# Side-chain changes in an antibody Fv against a Fusobacterium YcaO domain protein

The starting design was an antibody Fv, with both its VH and VL domains contacting a YcaO domain-containing protein from Fusobacterium.

Target sequence, possibly a single domain of the protein: MEEQSILNYCIKNFLKNYNTQPRFKASVDSKYIEVELFFSQGDLNPISVGFCSNYNSLNEGYCTAAINAFKNLDSSLLP

Starting design: VH: QVQLQESGPGLVKPSETLSLTCTVSGGSISSDQWSWVRQPPGKGLEWIGYIRRGGRTNYNPSLKSRLTISVDMSKSQFSLTLSSATAADTAVYYCAREPDRSSSNALDYWGQGTLVTVSS VL: DIVMTQSPLSLPVTPGEPASISCRSSQSDPVLKWFTELAWYLQKPGQSPQLLIYLDSIRYSGVPDRFSGSGSGTDFTLKISRVEAEDVGVYYCMQAIFGLITFGQGTRLEIK

The predicted pose of the binder on its target:
Amino acid sequence: MEEQSILNYCIKNFLKNYNTQPRFKASVDSKYIEVELFFSQGDLNPISVGFCSNYNSLNEGYCTAAINAFKNLDSSLLP
Amino acid sequence: QVQLQESGPGLVKPSETLSLTCTVSGGSISSDQWSWVRQPPGKGLEWIGYIRRGGRTNYNPSLKSRLTISVDMSKSQFSLTLSSATAADTAVYYCAREPDRSSSNALDYWGQGTLVTVSS
Amino acid sequence: DIVMTQSPLSLPVTPGEPASISCRSSQSDPVLKWFTELAWYLQKPGQSPQLLIYLDSIRYSGVPDRFSGSGSGTDFTLKISRVEAEDVGVYYCMQAIFGLITFGQGTRLEIK
Repeated sequence: MEEQSILNYCIKNFLKNYNTQPRFKASVDSKYIEVELFFSQGDLNPISVGFCSNYNSLNEGYCTAAINAFKNLDSSLLP
Repeated sequence: QVQLQESGPGLVKPSETLSLTCTVSGGSISSDQWSWVRQPPGKGLEWIGYIRRGGRTNYNPSLKSRLTISVDMSKSQFSLTLSSATAADTAVYYCAREPDRSSSNALDYWGQGTLVTVSS
Repeated sequence: DIVMTQSPLSLPVTPGEPASISCRSSQSDPVLKWFTELAWYLQKPGQSPQLLIYLDSIRYSGVPDRFSGSGSGTDFTLKISRVEAEDVGVYYCMQAIFGLITFGQGTRLEIK
């Protein structure tokens, strides 16, 4: 299953469970991609954080880190 | 109120290192994201890179091989170095802040800018 | 590489008339909209850029309500309902995605 399909599944479940669309803030350094997950725009603190250090493209890396943020928040959000 | 001020040499010789410092006053440097942006004379804005708390950086890919951004928390400063300067690096250099208390990457406070000319 | 394309690049406007500036991202993947933020800046002559709109459509504090931002994904618009003389300058969109920040090439708004 491609990372984008898994991410779409997590986003749909998040919307269903929390009645809001997730927001993401991503950053990168020399070692890993970090994605912070928020309940809404303008929130100060993320509700979860995910990482990816082994990826073939930046897009895949960001998707994987976002999936990991959902997993760290609530693993039932994953397929 | 947070204020940012760029400082450094206005003239840099080709092949030498361009070096600038941004001093943050009227607030704390902790937890915010700090960016450098440049503007060649008469041209548009170009993002250089940022640094976050914990020292994590992200750099414009076109500059990454020559670029270092660092922070000195004790002096409330963050710095830019760009090695092997060329005439294409001539620009007004701005430092800018991403506001804390926001999930946004937008740059709400900007320094006044400082012109750096790369010329013999 | 992501390119932000602004249109028009030059925008002469009679005072009191509306203005509209578009910004288009070269990144079209619909999943990536969740990682995308667009902001708008004005650089008045001789000044540093100032933030107008962030998170696609939210006006920054102190920005007049004649400025509005809209759009999502790849297509974004800044509207000025009634242009005033103080609105002269260069407008930039800025996309933040994947930890990368990309500015559009700018739109110069001038009073005719």

Numbering runs sequentially along each chain. Binder residues are marked VH or VL, and unmarked ones belong to the target. All structures and outcomes here were computed, and none was checked by experiment.

VH sat on the target's polar strands, with salt bridges from VH Arg52 to Glu34 and Glu36, VH Arg56 to Glu34, and VH Glu98 to Lys25. VL Val31, Trp34, Phe35 and Phe98 covered a largely hydrophobic patch including Leu7, Ile11, Phe24 and Tyr62. Each trial began from the best design so far, the parent sequence.

## Trial 1: VH arginine 52 to tyrosine, VH serine 103 to threonine

Besides its salt bridges, VH Arg52 hydrogen-bonded to Ser27, while VH Ser103 lay against Phe38 and bonded to the Gly42 backbone. The variant ranked far lower and had no reliable binding pose. Lost charge pairing or crowding by threonine's extra methyl could have been responsible.

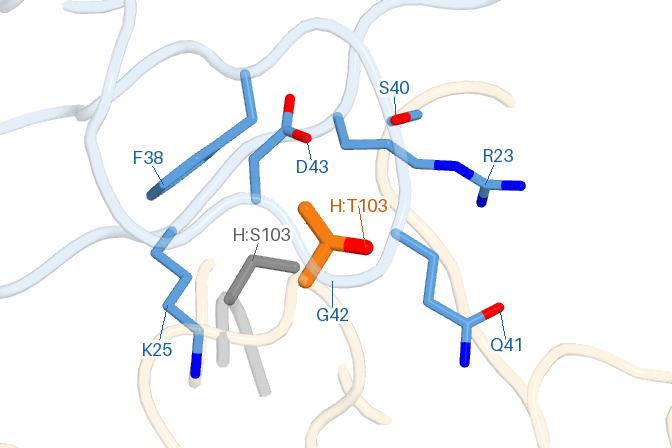
VH serine 103 to threonine near Phe38 and Gly42, with the old side chain gray, the new one orange and target residues blue. The close-ups each come from a single predicted structure, whose polar contacts are dashed; some don't hold up in repeat predictions, and the text doesn't count them.

## Trial 2: VH arginine 101 to aspartate

VH Arg101, in CDR-H3, only grazed Gly42 and Leu44. Reversing its charge was predicted to be deleterious. Aspartate made the same faint contacts, which leaves the drop unexplained, though an acid may suit this region of acidic target residues poorly.

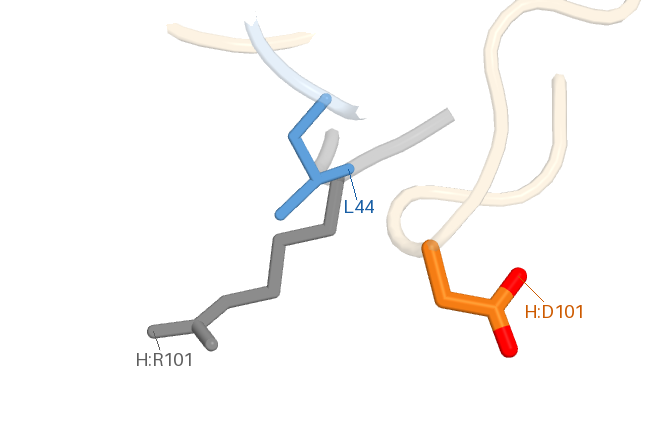
VH arginine 101 to aspartate beside Leu44.

## Trial 3: VH serine 103 to asparagine

This change replaced the hydroxyl beside Phe38 and Gly42 with an amide. It was predicted to be neutral and was not kept. Asparagine rested on both residues and hydrogen-bonded to the Ser40 and Asp43 backbones, apparently trading one polar arrangement for an equivalent one.

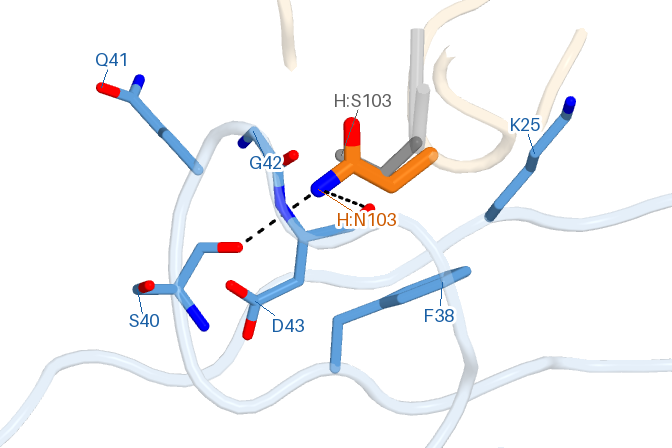
VH serine 103 to asparagine among Phe38, Ser40, Gly42 and Asp43.

## Trial 4: VL phenylalanine 98 to serine

VL Phe98, in CDR-L3, leaned on Tyr62 and hydrogen-bonded to it through the binder's backbone. The variant ranked about level with the parent sequence, which was retained. Serine preserved both interactions, and VL Leu32 and Phe35 closed in on Tyr62, so the ring seemed dispensable.

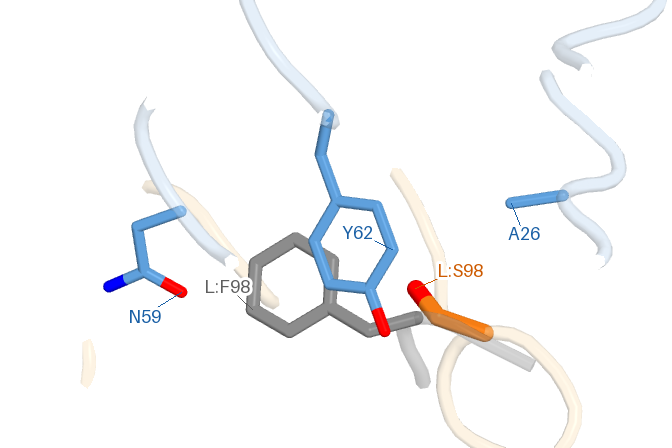
VL phenylalanine 98 to serine near Asn59 and Tyr62.

## Trial 5: VL threonine 36 to serine, VL leucine 55 to asparagine

VL Thr36 brushed Arg23, and VL Leu55 rested against Gln41. The modelled interaction stayed about as strong, and neither change was kept. VL Ser36 had no lasting contact, while VL Asn55 hydrogen-bonded to Arg23, perhaps offsetting the lost packing.

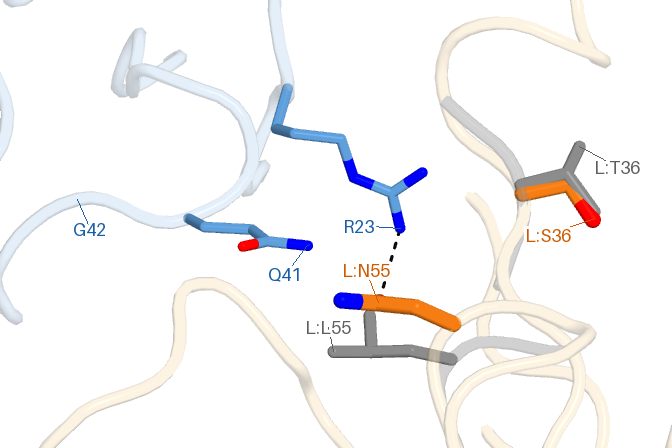
VL leucine 55 to asparagine and VL threonine 36 to serine near Arg23 and Gln41.

## Trial 6: VH glutamine 33 to arginine, VL phenylalanine 98 to leucine

VH Gln33, in CDR-H1, scarcely reached Lys25, and VL Phe98 lay on Tyr62. The pair gave a better predicted binder, which became the parent sequence.

VH Arg33 hydrogen-bonded to Ser27 and the Ala26 backbone, despite the like charge of nearby Lys25. VL Leu98 stayed on Tyr62 without the backbone bond, and VL Trp34 gained a main-chain bond with Phe24. The new bonds plausibly outweighed the losses, which included the bridges from VH Arg52 to Glu36 and VH Arg56 to Glu34. Neither change was tested alone.

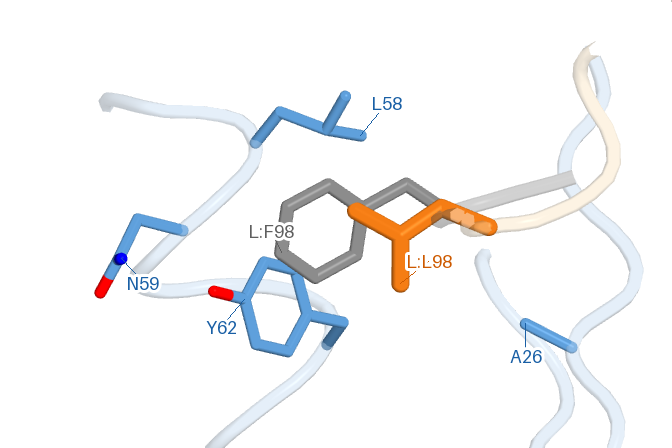
VL phenylalanine 98 to leucine near Leu58 and Tyr62.

## Trial 7: VH serine 104 to aspartate, VL glycine 99 to methionine

The backbone of VH Ser104 bonded to Lys25, and VL Gly99 lightly touched Ala26. This variant was expected to be a much weaker binder, and no dependable pose emerged. Methionine may not have fitted where glycine sat, or aspartate may have disturbed the loop around Lys25.

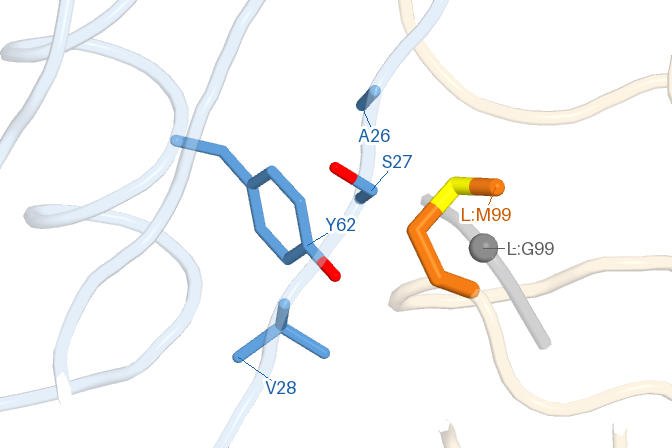
VL glycine 99 to methionine near Ala26, Ser27 and Val28.

## Trial 8: VH arginine 56 to tyrosine, VH serine 103 to threonine

VH Arg56 now paired with Asp29 and hydrogen-bonded to Tyr32, while VH Ser103 lay against Phe38. Together the changes were predicted to be strongly deleterious, leaving the pose uncertain. Tyrosine could not supply the salt bridge, but threonine was also a suspect, given trial 1.

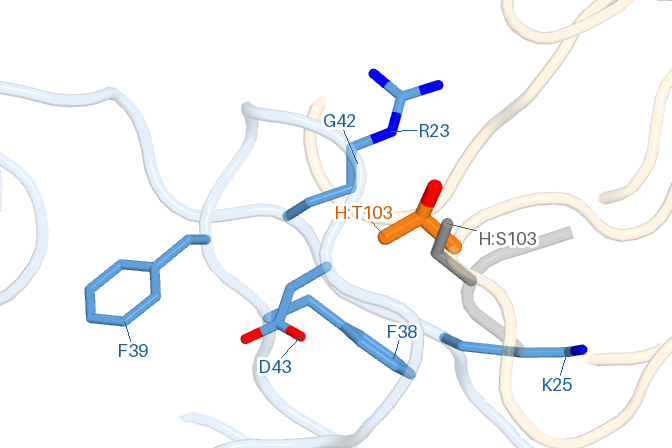
VH serine 103 to threonine near Phe38, Gly42 and Asp43.

## Trial 9: VH proline 99 to valine, VH serine 102 to tyrosine

Both original CDR-H3 residues bonded to Lys25 through their backbones. The modelled interaction got much weaker. VH Tyr102 kept its bond and packed on Phe38 and Asn45, but VH Val99 lost contact. VH Arg33 and Arg52 also lost interactions with Ser27, and VH Arg53 its bridge to Glu34, suggesting that a reshaped loop had shifted VH.

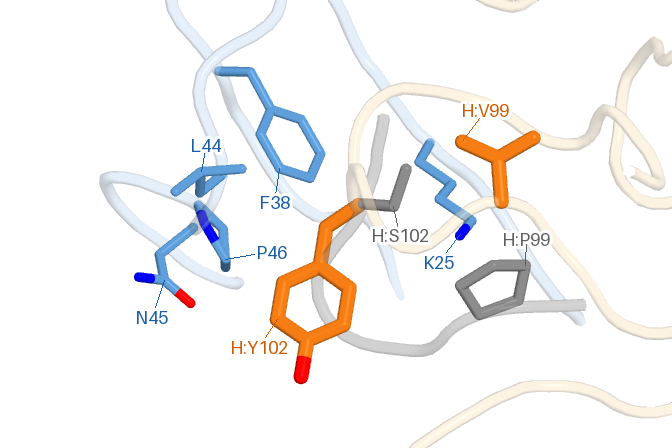
VH serine 102 to tyrosine and VH proline 99 to valine near Lys25, Phe38 and Asn45.

## Trial 10: VL leucine 32 to methionine, VL leucine 98 to isoleucine

Both leucines packed against Tyr62. The result was a poorer predicted binder. VL Met32 held that contact, whereas VL Ile98 left Tyr62 and merely skimmed Ala26 and Val28. VL Trp34 lost its main-chain bond with Phe24. Since even serine had reached Tyr62 from VL position 98, shape may have mattered more than hydrophobicity.

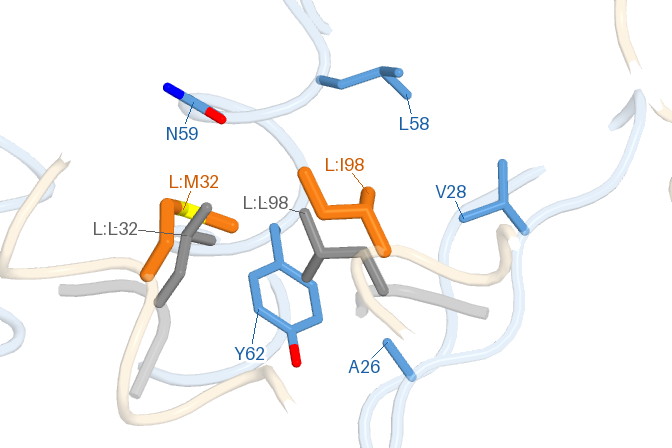
VL leucine 98 to isoleucine and VL leucine 32 to methionine near Ala26, Val28 and Tyr62.

## Trial 11: VH arginine 101 to tryptophan, VH serine 103 to isoleucine

VH Arg101 lay loosely by Glu36, Leu44, Asn45 and Pro46, and VH Ser103 touched Phe38. The design ranked far below the parent sequence, with no trustworthy pose. Either bulky hydrophobic residue could have disrupted this polar loop, and isoleucine shares threonine's branching next to the backbone.

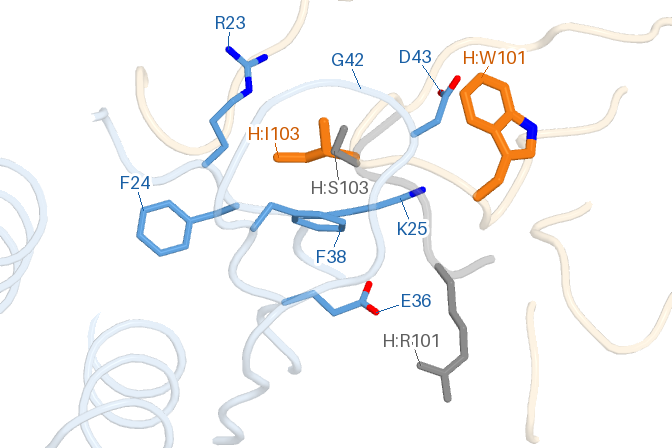
VH serine 103 to isoleucine and VH arginine 101 to tryptophan near Glu36, Phe38 and Gly42.

## Trial 12: VL leucine 38 to phenylalanine, VL isoleucine 58 to lysine

Neither original residue made steady contact with the target. The pair was predicted to be strongly beneficial, and both changes were carried forward. VL Phe38 still made no contact and VL Lys58 only grazed Gln41, so the contacts did not explain the gain. Better internal packing or attraction toward Asp43 could have contributed.

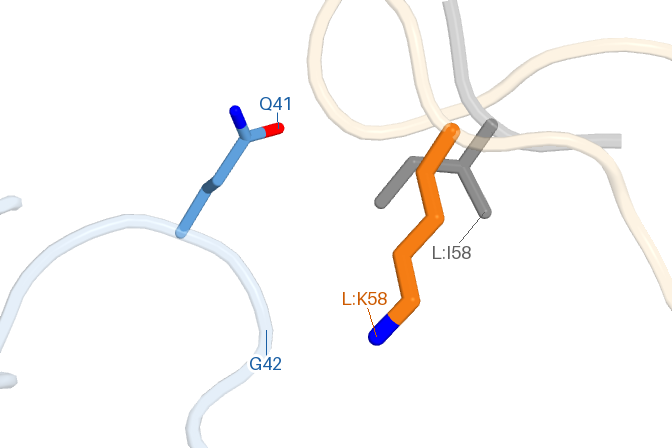
VL isoleucine 58 to lysine near Gln41 and Gly42.

## Trial 13: VH arginine 52 to lysine

VH Arg52 packed against Ser27 and formed a salt bridge with Glu34. With lysine, the design was expected to be a weaker binder. The bridge survived, and a hydrogen bond to Ser27 replaced the packing. Charge alone seemed insufficient, perhaps because arginine's flat guanidinium group covered the strand better.

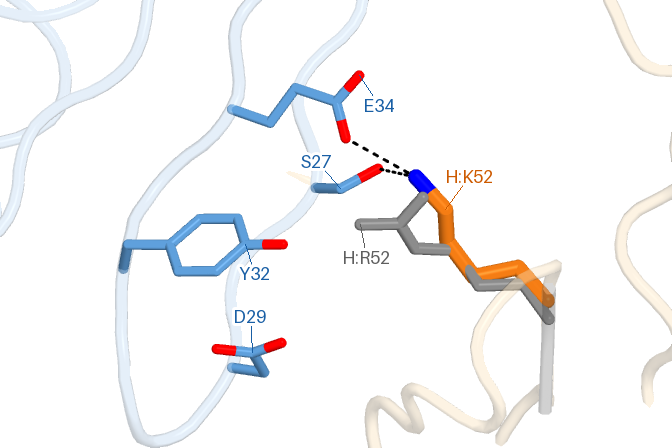
VH arginine 52 to lysine near Ser27 and Glu34.

## Trial 14: VH proline 99 to leucine, VH serine 103 to threonine

VH Pro99 made a backbone bond to Lys25, while VH Ser103 touched Phe38 and shared a main-chain bond with Asp43. The variant was a far poorer predicted binder and lacked a convincing pose. Losing proline's rigidity or adding threonine's branch could have distorted CDR-H3, and both positions had figured in earlier large drops.

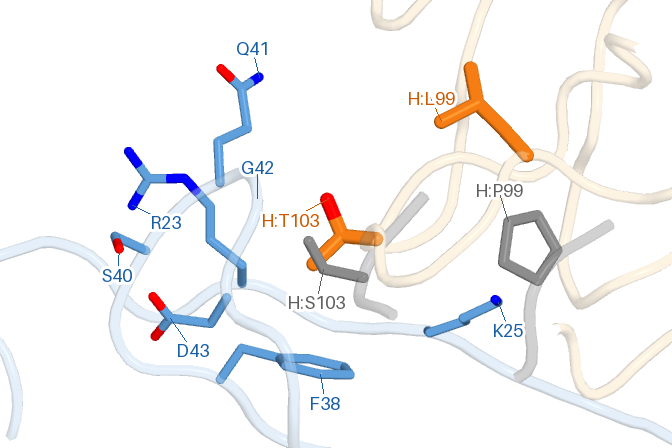
VH serine 103 to threonine and VH proline 99 to leucine near Lys25, Phe38 and Asp43.

## Trial 15: VH arginine 33 to lysine, VL threonine 36 to valine

VH Arg33 hydrogen-bonded to Ser27 and the Ala26 backbone, and the backbone of VL Thr36 bonded to Arg23. The modelled interaction weakened. VH Lys33 kept the Ser27 bond but lost Ala26, and VL Val36 hardly touched Arg23. Either lost bond might account for the decline.

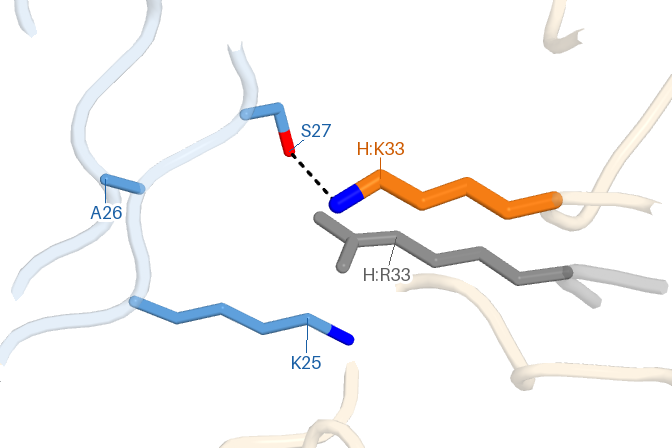
VH arginine 33 to lysine beside Lys25, Ala26 and Ser27.

## Trial 16: VL valine 31 to leucine

In the parent sequence, VL Val31 packed only against Gln4, on a target helix. The change ranked higher and was kept. Leucine reached Leu7 as well, so its extra length probably filled out the hydrophobic patch.

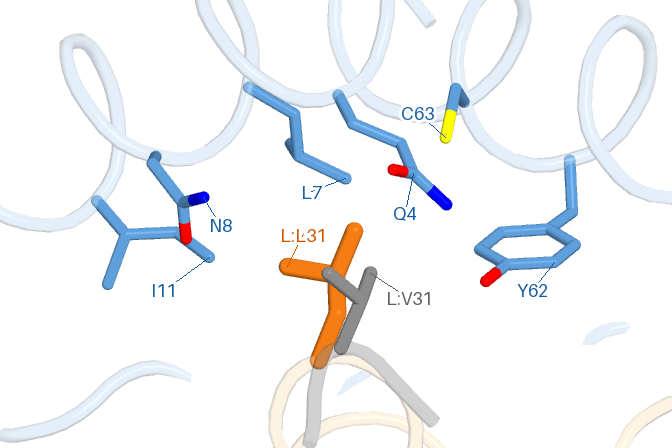
VL valine 31 to leucine near Gln4, Leu7 and Ile11.

## Trial 17: VH arginine 53 to lysine, VL glutamate 37 to isoleucine

VH Arg53 formed a salt bridge with Glu34, whereas VL Glu37 had no stable target contact. The variant was expected to bind much more weakly. VH Lys53 lost contact, and VL Ile37 only brushed Arg23. Although VH Arg56 picked up Glu34, VH Arg33, Arg52 and Asn105 each lost an interaction, suggesting a wider loosening that either change could have caused.

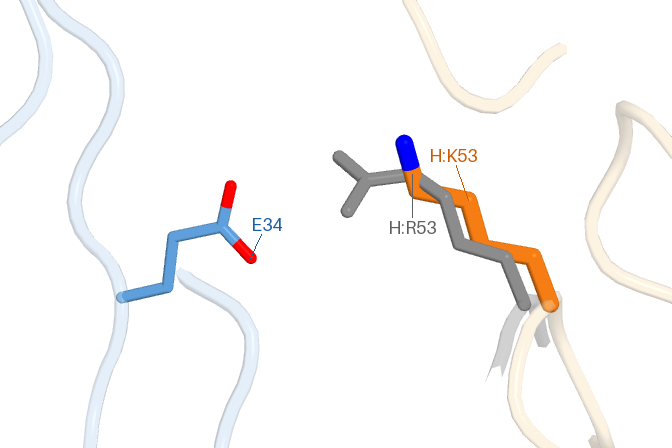
VH arginine 53 to lysine near Glu34.

## What the predictions favor for this target

The best design came from trial 16. It ranked far higher than the start and had a confidently modelled interface, carrying VH Arg33 and VL Leu31, Phe38, Lys58 and Leu98.

Final design: VH: QVQLQESGPGLVKPSETLSLTCTVSGGSISSDRWSWVRQPPGKGLEWIGYIRRGGRTNYNPSLKSRLTISVDMSKSQFSLTLSSATAADTAVYYCAREPDRSSSNALDYWGQGTLVTVSS VL: DIVMTQSPLSLPVTPGEPASISCRSSQSDPLLKWFTEFAWYLQKPGQSPQLLIYLDSKRYSGVPDRFSGSGSGTDFTLKISRVEAEDVGVYYCMQAILGLITFGQGTRLEIK

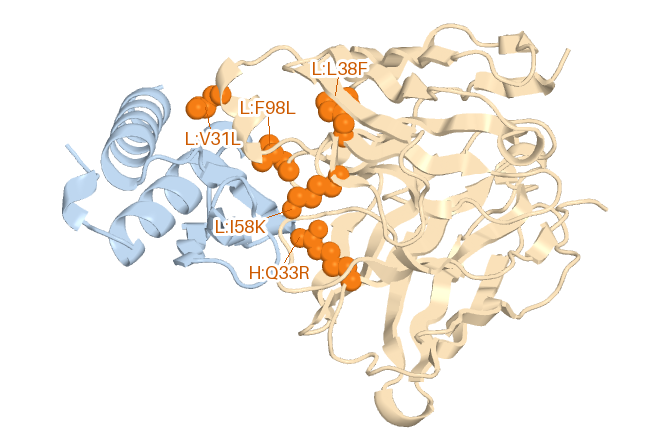
The whole final complex, with the target pale blue, the binder pale orange and side chains that differ from the start as orange spheres.

On the strands, the predictions favored arginines: VH Arg33 at Ala26 and Ser27, VH Arg52 and Arg53 at Glu34, and VH Arg56 at Asp29. Every variant exchanging one for lysine ranked lower, though only VH position 52 was tested alone.

Around Lys25, they favored VH Glu98 for charge pairing and an undisturbed CDR-H3, whose VH Pro99, Ser102 and Ser104 supplied backbone bonds. VH position 103 accepted serine or asparagine. Threonine or isoleucine there always accompanied loss of the pose, although never as the only change. Aspartate at VH position 101 was also unfavorable.

On the hydrophobic patch, they favored VL Leu31 at Leu7, the rings of VL Trp34 and Phe35 over Phe24, and VL Leu32 and Leu98 at Tyr62, where VL position 98 did not need a ring. At the rim, VL Asp56 paired with Arg23 in the final model. VL Lys58 paired with Asp43 there too, and is best kept together with VL Phe38, since their large predicted gain was only seen jointly.